# Reading a nanobody interface on PqqC

The binder covers a mostly helical surface of the pyrroloquinoline quinone biosynthesis protein PqqC, where the N-terminal helix lies near helices from later in the chain. It is a nanobody, numbered sequentially rather than by an antibody scheme. All structures and binding changes here are computed, and none has been checked by experiment.

Target sequence: MLTQDLLALIDEKHLLKHPFYQAWSMGTLPIEVMKKYAEQYYHLERNFPNFLSAMLMSCDDESVRAHILDNFNDETGGSMNHRELWLQFGEAIGATREDMKNSEMLPETAAAIESFKELCSKSYLVGAAALAAYESQIPAIAAKKIEGLEKNYGVTEGIEFFRVHGIMDVKHANVWWDMIEAADLSDAQKEELRMASQKGAQVLWNFLDGILKAYMPEAVGMAC

Starting binder: QVQLVESGGGSVQAGGSLRLSCAASGTTFSTLVLGWFRQAPGKEREGVAALISFFGVTYYADSVKGRFTVSLDNAKNTVYLQMNSLKPEDTALYYCAAMTIGNPLLLYERFYDYWGQGTQVTVSA

Computed backbone of the complex, before any changes:
């Protein structure tokens, strides 16, 4: 029941509805804008383990801690380093590692990182609801990214990031949902988790708004 | 509009094998998560296996792990459930179901939007 409510809230701002991903799917997103997206998203990718670390600080249940650590290890694993896989994607579309590592964060990028750190610091359950908004969307988004890259941009190599996350984040999102469903929550706590999932989805939406506003302003405020 | 049609049910002795098929129309499987569910007489319907078609990721209920295999034929737009080492407790009406990719609860029937009519599997002792 609660999980269905959270999924419905996340779906209201599902990133595939965003003009950024609509343009990606149609092939109308300029490659220069996609490079800027790769630069900005690098900051989210390098911070994702810090969101998990924030959840660990509020967690004293050994089973829950083990699950958070599994996600952390998946993200930071040696030869399968997800940060490195993102850099490979950026190179495949013509971005440079230097630009991705050194890019200045847009205000919306910084706000998304700060919001996830704040939510994950409140409690591991609030963090789980927020990160579920992130990771539950990734399988669908990764599939659309791979299809769009091949169909519209001729990019078929350097895309391992999307395959890995498209598979792995099914597991990660299920872990978050299982934690939430196992918890004995008051109505006030349920509302707190609804707000956390909404906020998580909203800041990711705002992250994409920031990219379009900075680099594709003609797309912002389009009227039909 | 997505339509699902199961086939391949029947009767078999314990220890035997059957292969169920589910043909989809109205879309391609690459945009779907496909599930197999079953309902034994007098019991609740339960998730058995699921496939995220795009990534080839499979999930199984513990009761069928190692005995059942889900697979996909993209050219025929058909998903299969290979059932080996069948037991009398596998007797049920088996349903094919589908949902759009992005729902992580793969063995929970409430997230599946499209359903076939079911095909009967009977395993005699």
């Amino acid at each position: 029941m609660l999980t269905q409510d959270l999924l419905a809230l996340i779906d209201e701002k599902h990133l595939l509805k965003h003009p950024f991903y609509q343009a990606w799917s149609m092939g109308t997103l300029p490659i220069e804008v996609m490079k800027k997206y790769a630069e900005q998203y690098y900051h989210l990718e390098r911070n994702f383990p810090n969101f998990l670390s924030a959840m660990l600080m509020s967690c004293d249940d050994e089973s829950v801690r083990a699950h958070i650590l599994d996600n952390f290890n998946d993200e930071t694993g040696g030869s399968m380093n997800h940060r490195e896989l993102w850099l490979q994607f950026g190179e495949a579309i013509g971005a440079t590692r230097e630009d991705m590592k050194n890019s200045e964060m847009l205000p919306e990028t910084a706000a998304a990182i700060e919001s996830f750190k704040e939510l994950c610091s409140k409690s591991y359950l609030v963090g789980a609801a927020a990160l579920a908004a992130y990771e539950s969307q990734i399988p669908a988004i990764a599939a659309k990214k791979i299809e769009g890259l091949e169909k519209n941009y001729g990019v078929t190599e350097g895309i391992e990031f999307f395959r890995v996350h498209g598979i792995m984040d099914v597991k990660h999102a299920n872990v978050w949902w299982d934690m939430i469903e196992a918890a004995d929550l008051s109505d006030a706590q349920k509302e707190e988790l609804r707000m956390a999932s909404q906020k998580g989805a909203q800041v990711l939406w705002n992250f994409l708004d920031g990219i379009l506003k900075a680099y594709m302003p003609e797309a912002v405020g389009m009227a039909c | 509009q997505v339509q699902l049609v199961e086939s391949g049910g029947g009767s078999v002795q314990a220890g035997g094998s059957l292969r169920l098929s589910c043909a989809a129309s109205g879309t391609t499987f690459s945009t779907l998560v496909l599930g197999w569910f079953r309902q034994a007489p007098g019991k609740e319907r339960e998730g058995v296996a699921a496939l995220i078609s795009f990534f080839g990721v499979t999930y199984y209920a513990d009761s069928v792990k190692g005995r059942f295999t889900v697979s996909l034929d993209n050219a025929k737009n058909t998903v299969y459930l290979q059932m080996n080492s069948l037991k009398p407790e596998d007797t049920a009406l088996y349903y094919c179901a589908a949902m759009t990719i992005g729902n992580p609860l793969l063995l929970y029937e409430r997230f599946y939007d499209y359903w076939g009519q079911g095909t009967q599997v009977t395993v005699s002792a």

Each variant makes one or two swaps in the template, the best binder so far, and is compared with it.

## 1. Position 110

Does R to L at position 110, in CDR3, reduce predicted affinity?

Result: No, it seems steady, so the template stays. Arginine rests against target Q4, which leucine only grazes, while binder P104 picks up target V170. The arginine's contact appears dispensable here.

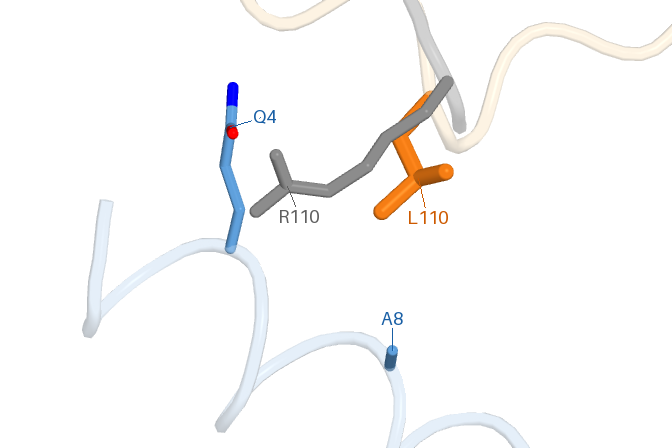
R to L at position 110 near target Q4 and A8, with the old side chain gray, the new one orange and target residues blue. Only one of the repeated predictions is pictured each time, with dashes for its possible hydrogen bonds; the text goes by what most predictions agree on, which may be fewer bonds.

## 2. Position 108

With Y to H at position 108, in CDR3, is binding predicted to be better or worse?

Result: About the same, and tyrosine stays. It has no stable target contact in this template, and histidine's new contact with target M1 seems to add little.

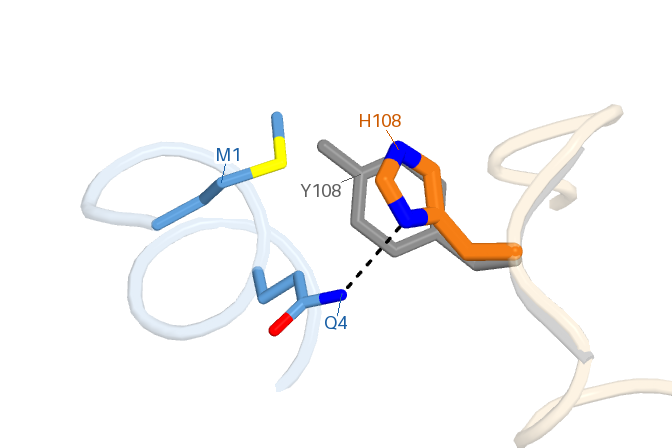
Y to H at position 108, near target M1 and Q4.

## 3. Position 104

Does P to W at position 104, in CDR3, help or harm predicted binding?

Result: It helps, and this variant becomes the template. Proline touches target A173, whereas tryptophan lies against target P139. The broad indole ring probably buries more surface.

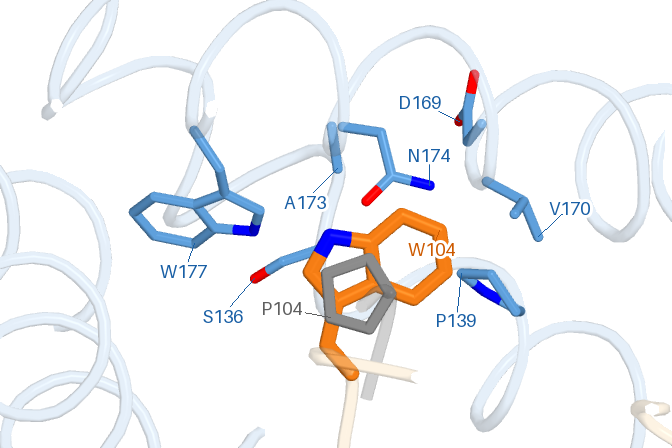
P to W at position 104, near target P139, V170 and A173.

## 4. Position 106

Is predicted binding lower or higher after L to R at position 106, in CDR3?

Result: Much higher, and the swap is kept. Leucine merely brushes target V170. Arginine hydrogen-bonds to target N174, lies along W177 and forms salt bridges with D178 and E181, so a long, positive side chain appears to suit this acidic patch. Elsewhere, binder I101 moves from target A140 to H14, and binder W104 leaves target P139.

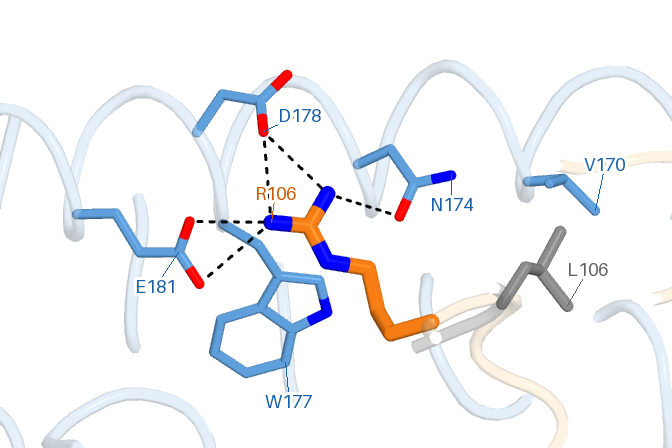
L to R at position 106, with target N174, W177, D178 and E181.

## 5. Positions 31 and 106

Do T to Y at position 31, in CDR1, and R to S at position 106 reduce predicted affinity?

Result: Yes, sharply, and neither is kept. Binder residue 31 trades contact with target K144 for a hydrogen bond to E147. Serine hardly reaches target N174 and loses arginine's salt bridges. That loss is a likely cause, though the swaps are not separated.

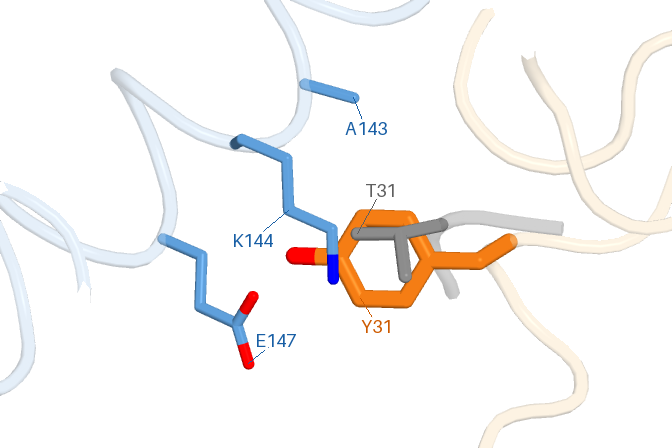
T to Y at position 31, with target A143, K144 and E147.

## 6. Position 108

Is a variant with Y to R at position 108 expected to bind better or worse?

Result: Much worse, so tyrosine stays. In the current template it hydrogen-bonds to target T3 and E181 and sits against Q4 and L7. Arginine keeps only E181, as a salt bridge, which apparently cannot replace the ring's fit.

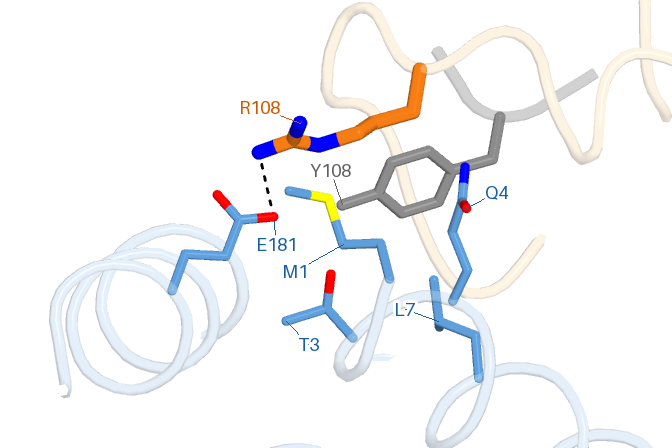
Y to R at position 108, with target T3, Q4, L7 and E181.

## 7. Position 52

Does I to P at position 52, in CDR2, help or harm modelled binding?

Result: It harms it greatly and is dropped. Isoleucine only skims target P139 and V170, yet the variant has no reliable bound position. The contacts do not explain this; proline may distort the backbone leading into the loop.

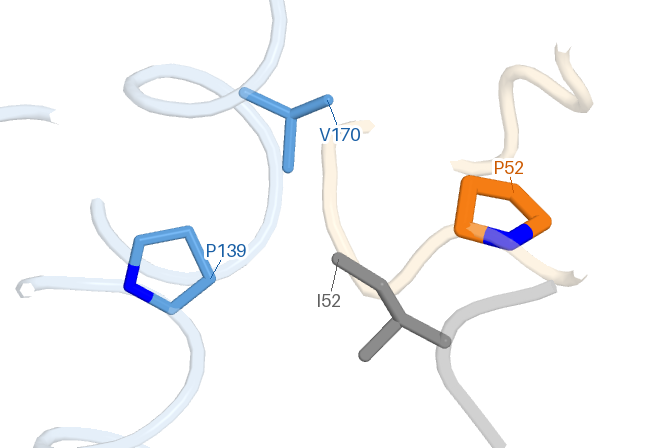
I to P at position 52, overlaid on the earlier pose beside target P139 and V170.

## 8. Position 30

Is predicted binding lower or higher after S to P at position 30, in CDR1?

Result: Essentially the same, and serine stays. Serine grazes target E147 and proline grazes K144. A few contacts shift elsewhere, but this peripheral position seems tolerant.

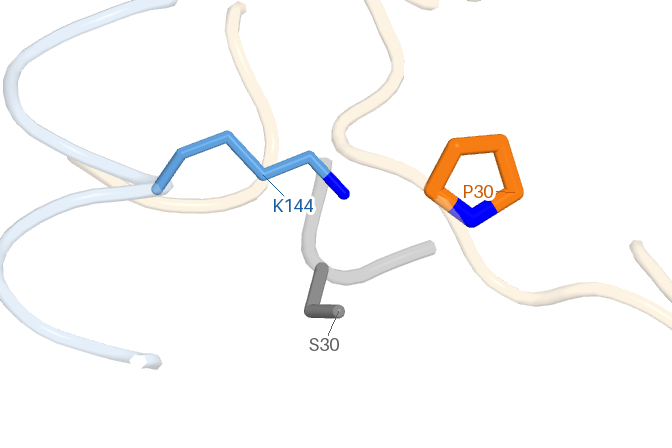
S to P at position 30, near target K144.

## 9. Position 100

Does T to L at position 100, in CDR3, reduce predicted affinity?

Result: No, it seems unchanged, as is the template. Neither residue holds a lasting contact with the target, so the added hydrophobic bulk presumably has nothing to cover.

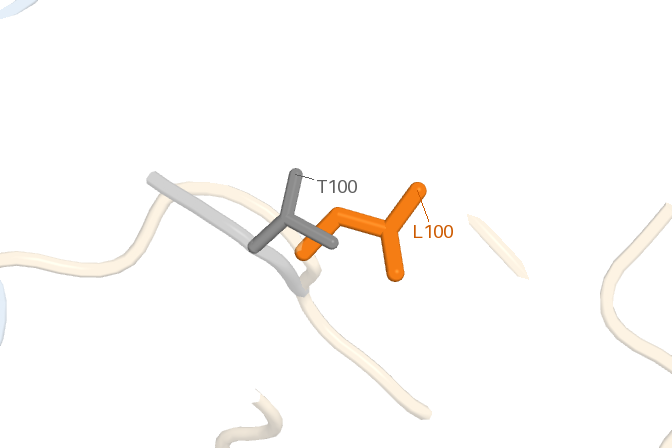
T to L at position 100, with no target residue close enough to draw.

## 10. Positions 57 and 111

With V to P at position 57, in CDR2, and F to Y at position 111, in CDR3, is predicted binding better or worse?

Result: Far worse, and both are discarded. Proline keeps valine's contact with target I167 but loses V170. Tyrosine keeps target Q4 and L7 and hydrogen-bonds to the Q4 backbone, but loses A8. Either swap could be responsible.

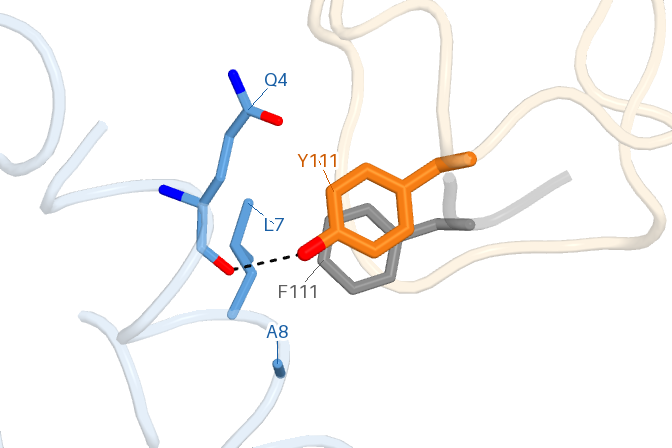
F to Y at position 111, with target Q4, L7 and A8.

## 11. Positions 55 and 111

Do F to N at position 55, in CDR2, and F to R at position 111 help or harm predicted binding?

Result: They harm it badly and are rejected. In the template, binder F55 nestles among target P139, A142, A143, I146, G166 and I167, while binder F111 covers target Q4, L7 and A8. The variant cannot be placed with confidence. Polar side chains probably suit these largely nonpolar patches poorly, though their separate effects are unknown.

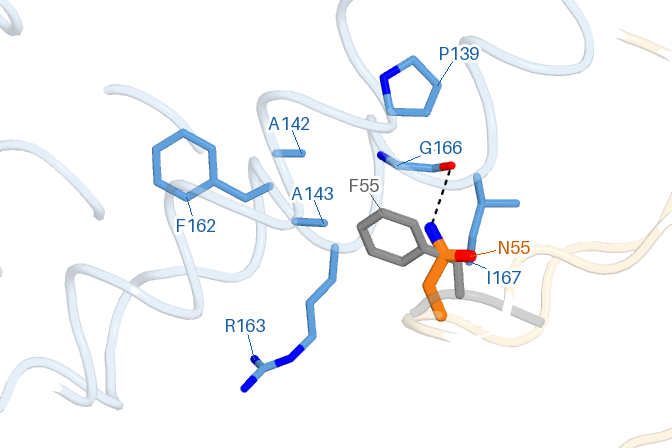
F to N at position 55, among target P139, A142, A143, G166 and I167.

## 12. Position 101

Is predicted binding lower or higher after I to R at position 101, in CDR3?

Result: Lower, so the template stands. Isoleucine touches target H14. Arginine adds a backbone hydrogen bond there and a salt bridge to target D11, but lies near the positive K17. Repulsion may outweigh the gains, and binder R106 also loses target W177.

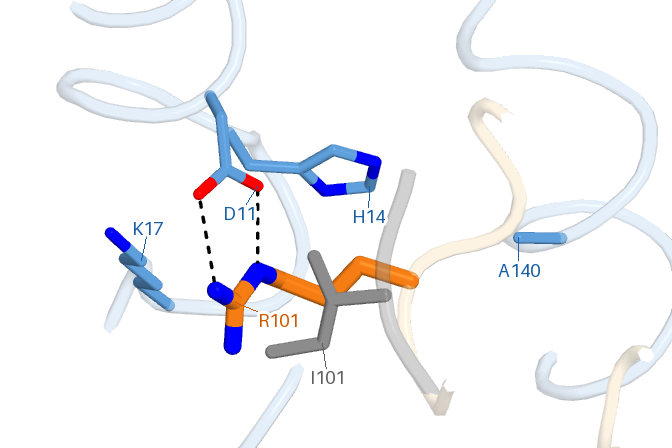
I to R at position 101, with target D11, H14 and K17.

## 13. Positions 108 and 111

Do Y to F at position 108 and F to S at position 111 reduce predicted affinity?

Result: Yes, greatly, and neither is kept. Lacking tyrosine's hydroxyl, binder F108 cannot hydrogen-bond to target T3 or E181, and serine gives up target Q4, L7 and A8. Both losses plausibly loosen the hold on the N-terminal helix.

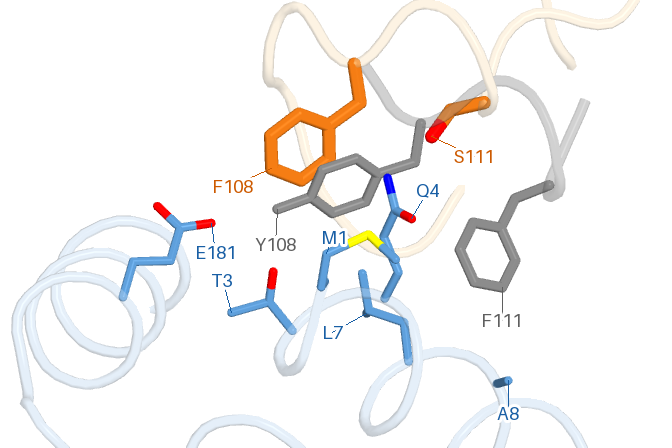
Y to F at position 108 and F to S at position 111, near target T3, Q4, L7, A8 and E181.

## 14. Positions 101 and 103

With I to M at position 101 and N to G at position 103, both in CDR3, is predicted binding better or worse?

Result: Better, and the pair enters the template. Methionine extends isoleucine's contact with target H14 to L16 and K17, adding a backbone hydrogen bond to H14 without bringing a charge. Glycine gives up asparagine's hydrogen bond to the target P139 backbone, while binder W104 gains target H14. Glycine may let the loop resettle, but the credit belongs to the pair.

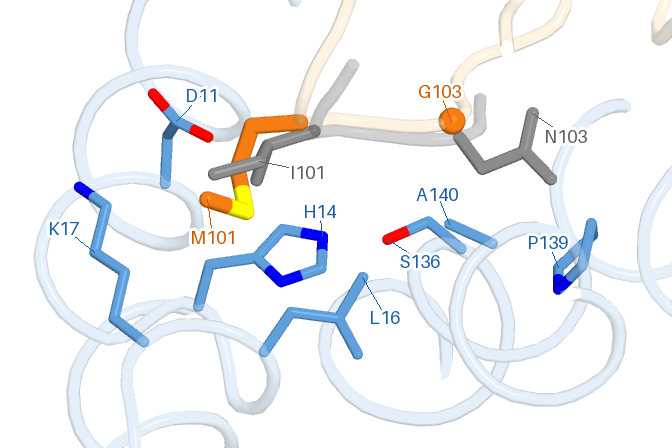
I to M at position 101 and N to G at position 103, near target H14, L16, K17 and P139.

## 15. Position 108

Does Y to K at position 108 help or harm predicted binding?

Result: It harms it severely, and tyrosine remains. Lysine retains none of tyrosine's contacts with target Q4, L7 and E181, and the binder shifts position. As with arginine, a flexible positive chain seems a poor substitute for the ring.

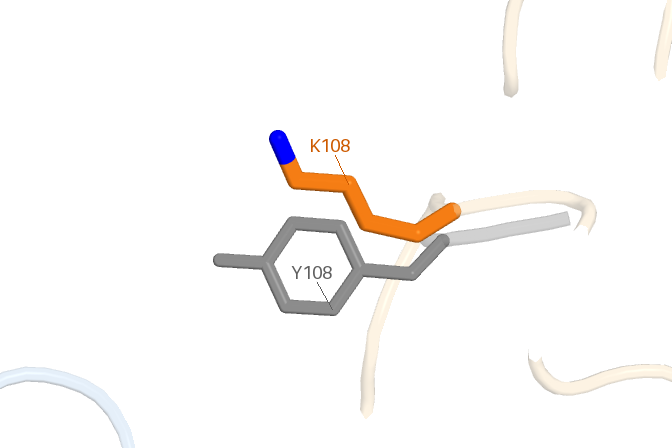
Y to K at position 108, with the old binder overlaid on the new pose and no target residue close enough to draw.

## 16. Position 104

Is predicted binding lower or higher after W to P at position 104?

Result: Lower, so tryptophan stays. It now spans target L7, D11, H14, S136 and Q137, whereas proline reaches only L7. This reversal of variant 3 again suggests that the large ring is useful.

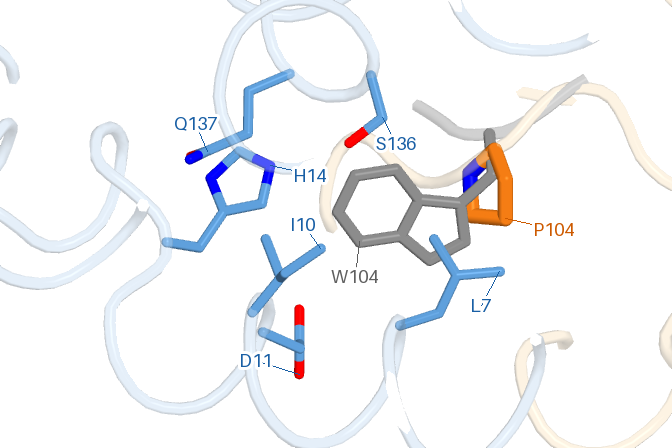
W to P at position 104, with target L7, D11, H14, S136 and Q137.

## 17. Position 31

Does T to E at position 31 reduce predicted affinity?

Result: Yes, and threonine is retained. It rests on target A143 and K144 and hydrogen-bonds to K144. Glutamate loses these contacts and sits near the negative target E147, where repulsion is likely.

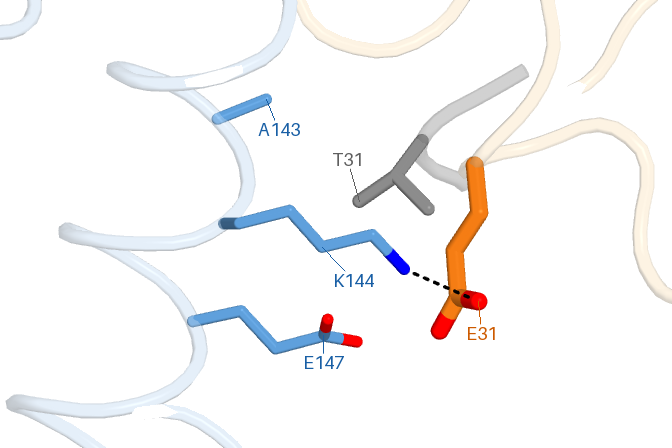
T to E at position 31, with target A143, K144 and E147.

## What the predictions favor

The best design is variant 14, carrying M101, G103, W104 and R106. It is predicted to bind far better than the starting binder, with a confidently modelled interface.

Final binder: QVQLVESGGGSVQAGGSLRLSCAASGTTFSTLVLGWFRQAPGKEREGVAALISFFGVTYYADSVKGRFTVSLDNAKNTVYLQMNSLKPEDTALYYCAAMTMGGWLRLYERFYDYWGQGTQVTVSA

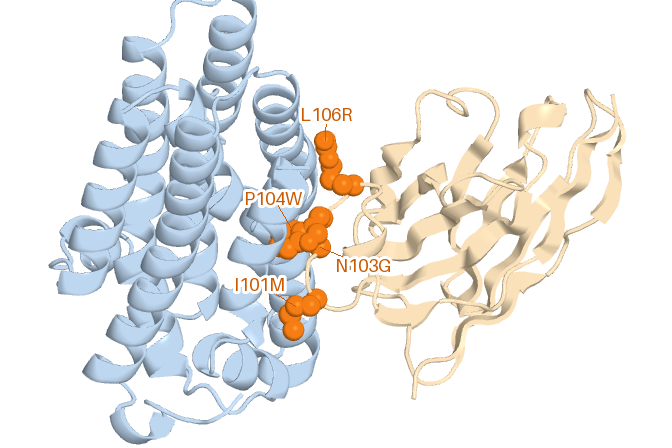
The final complex, with the target pale blue, the binder pale orange and side chains that differ from the start as orange spheres.

The predictions favor a binder whose CDR3 places arginine at 106 against target D178 and E181, tryptophan at 104 between target L7, H14 and Q137, and tyrosine at 108 against target Q4, L7 and E181. Methionine at 101 is favored together with glycine at 103. Binder F55 and F111 cover largely nonpolar patches around target I146 and L7, and appear worth keeping, although they are only changed in double swaps. A small polar threonine suits binder position 31.

Binder positions 30, 100 and 110 tolerate the swaps tried. The predictions argue against proline at binder position 52, positive side chains at 108, and like charges beside target K17 or E147. On this surface, a new salt bridge appears to pay only when it does not cost packing or introduce repulsion.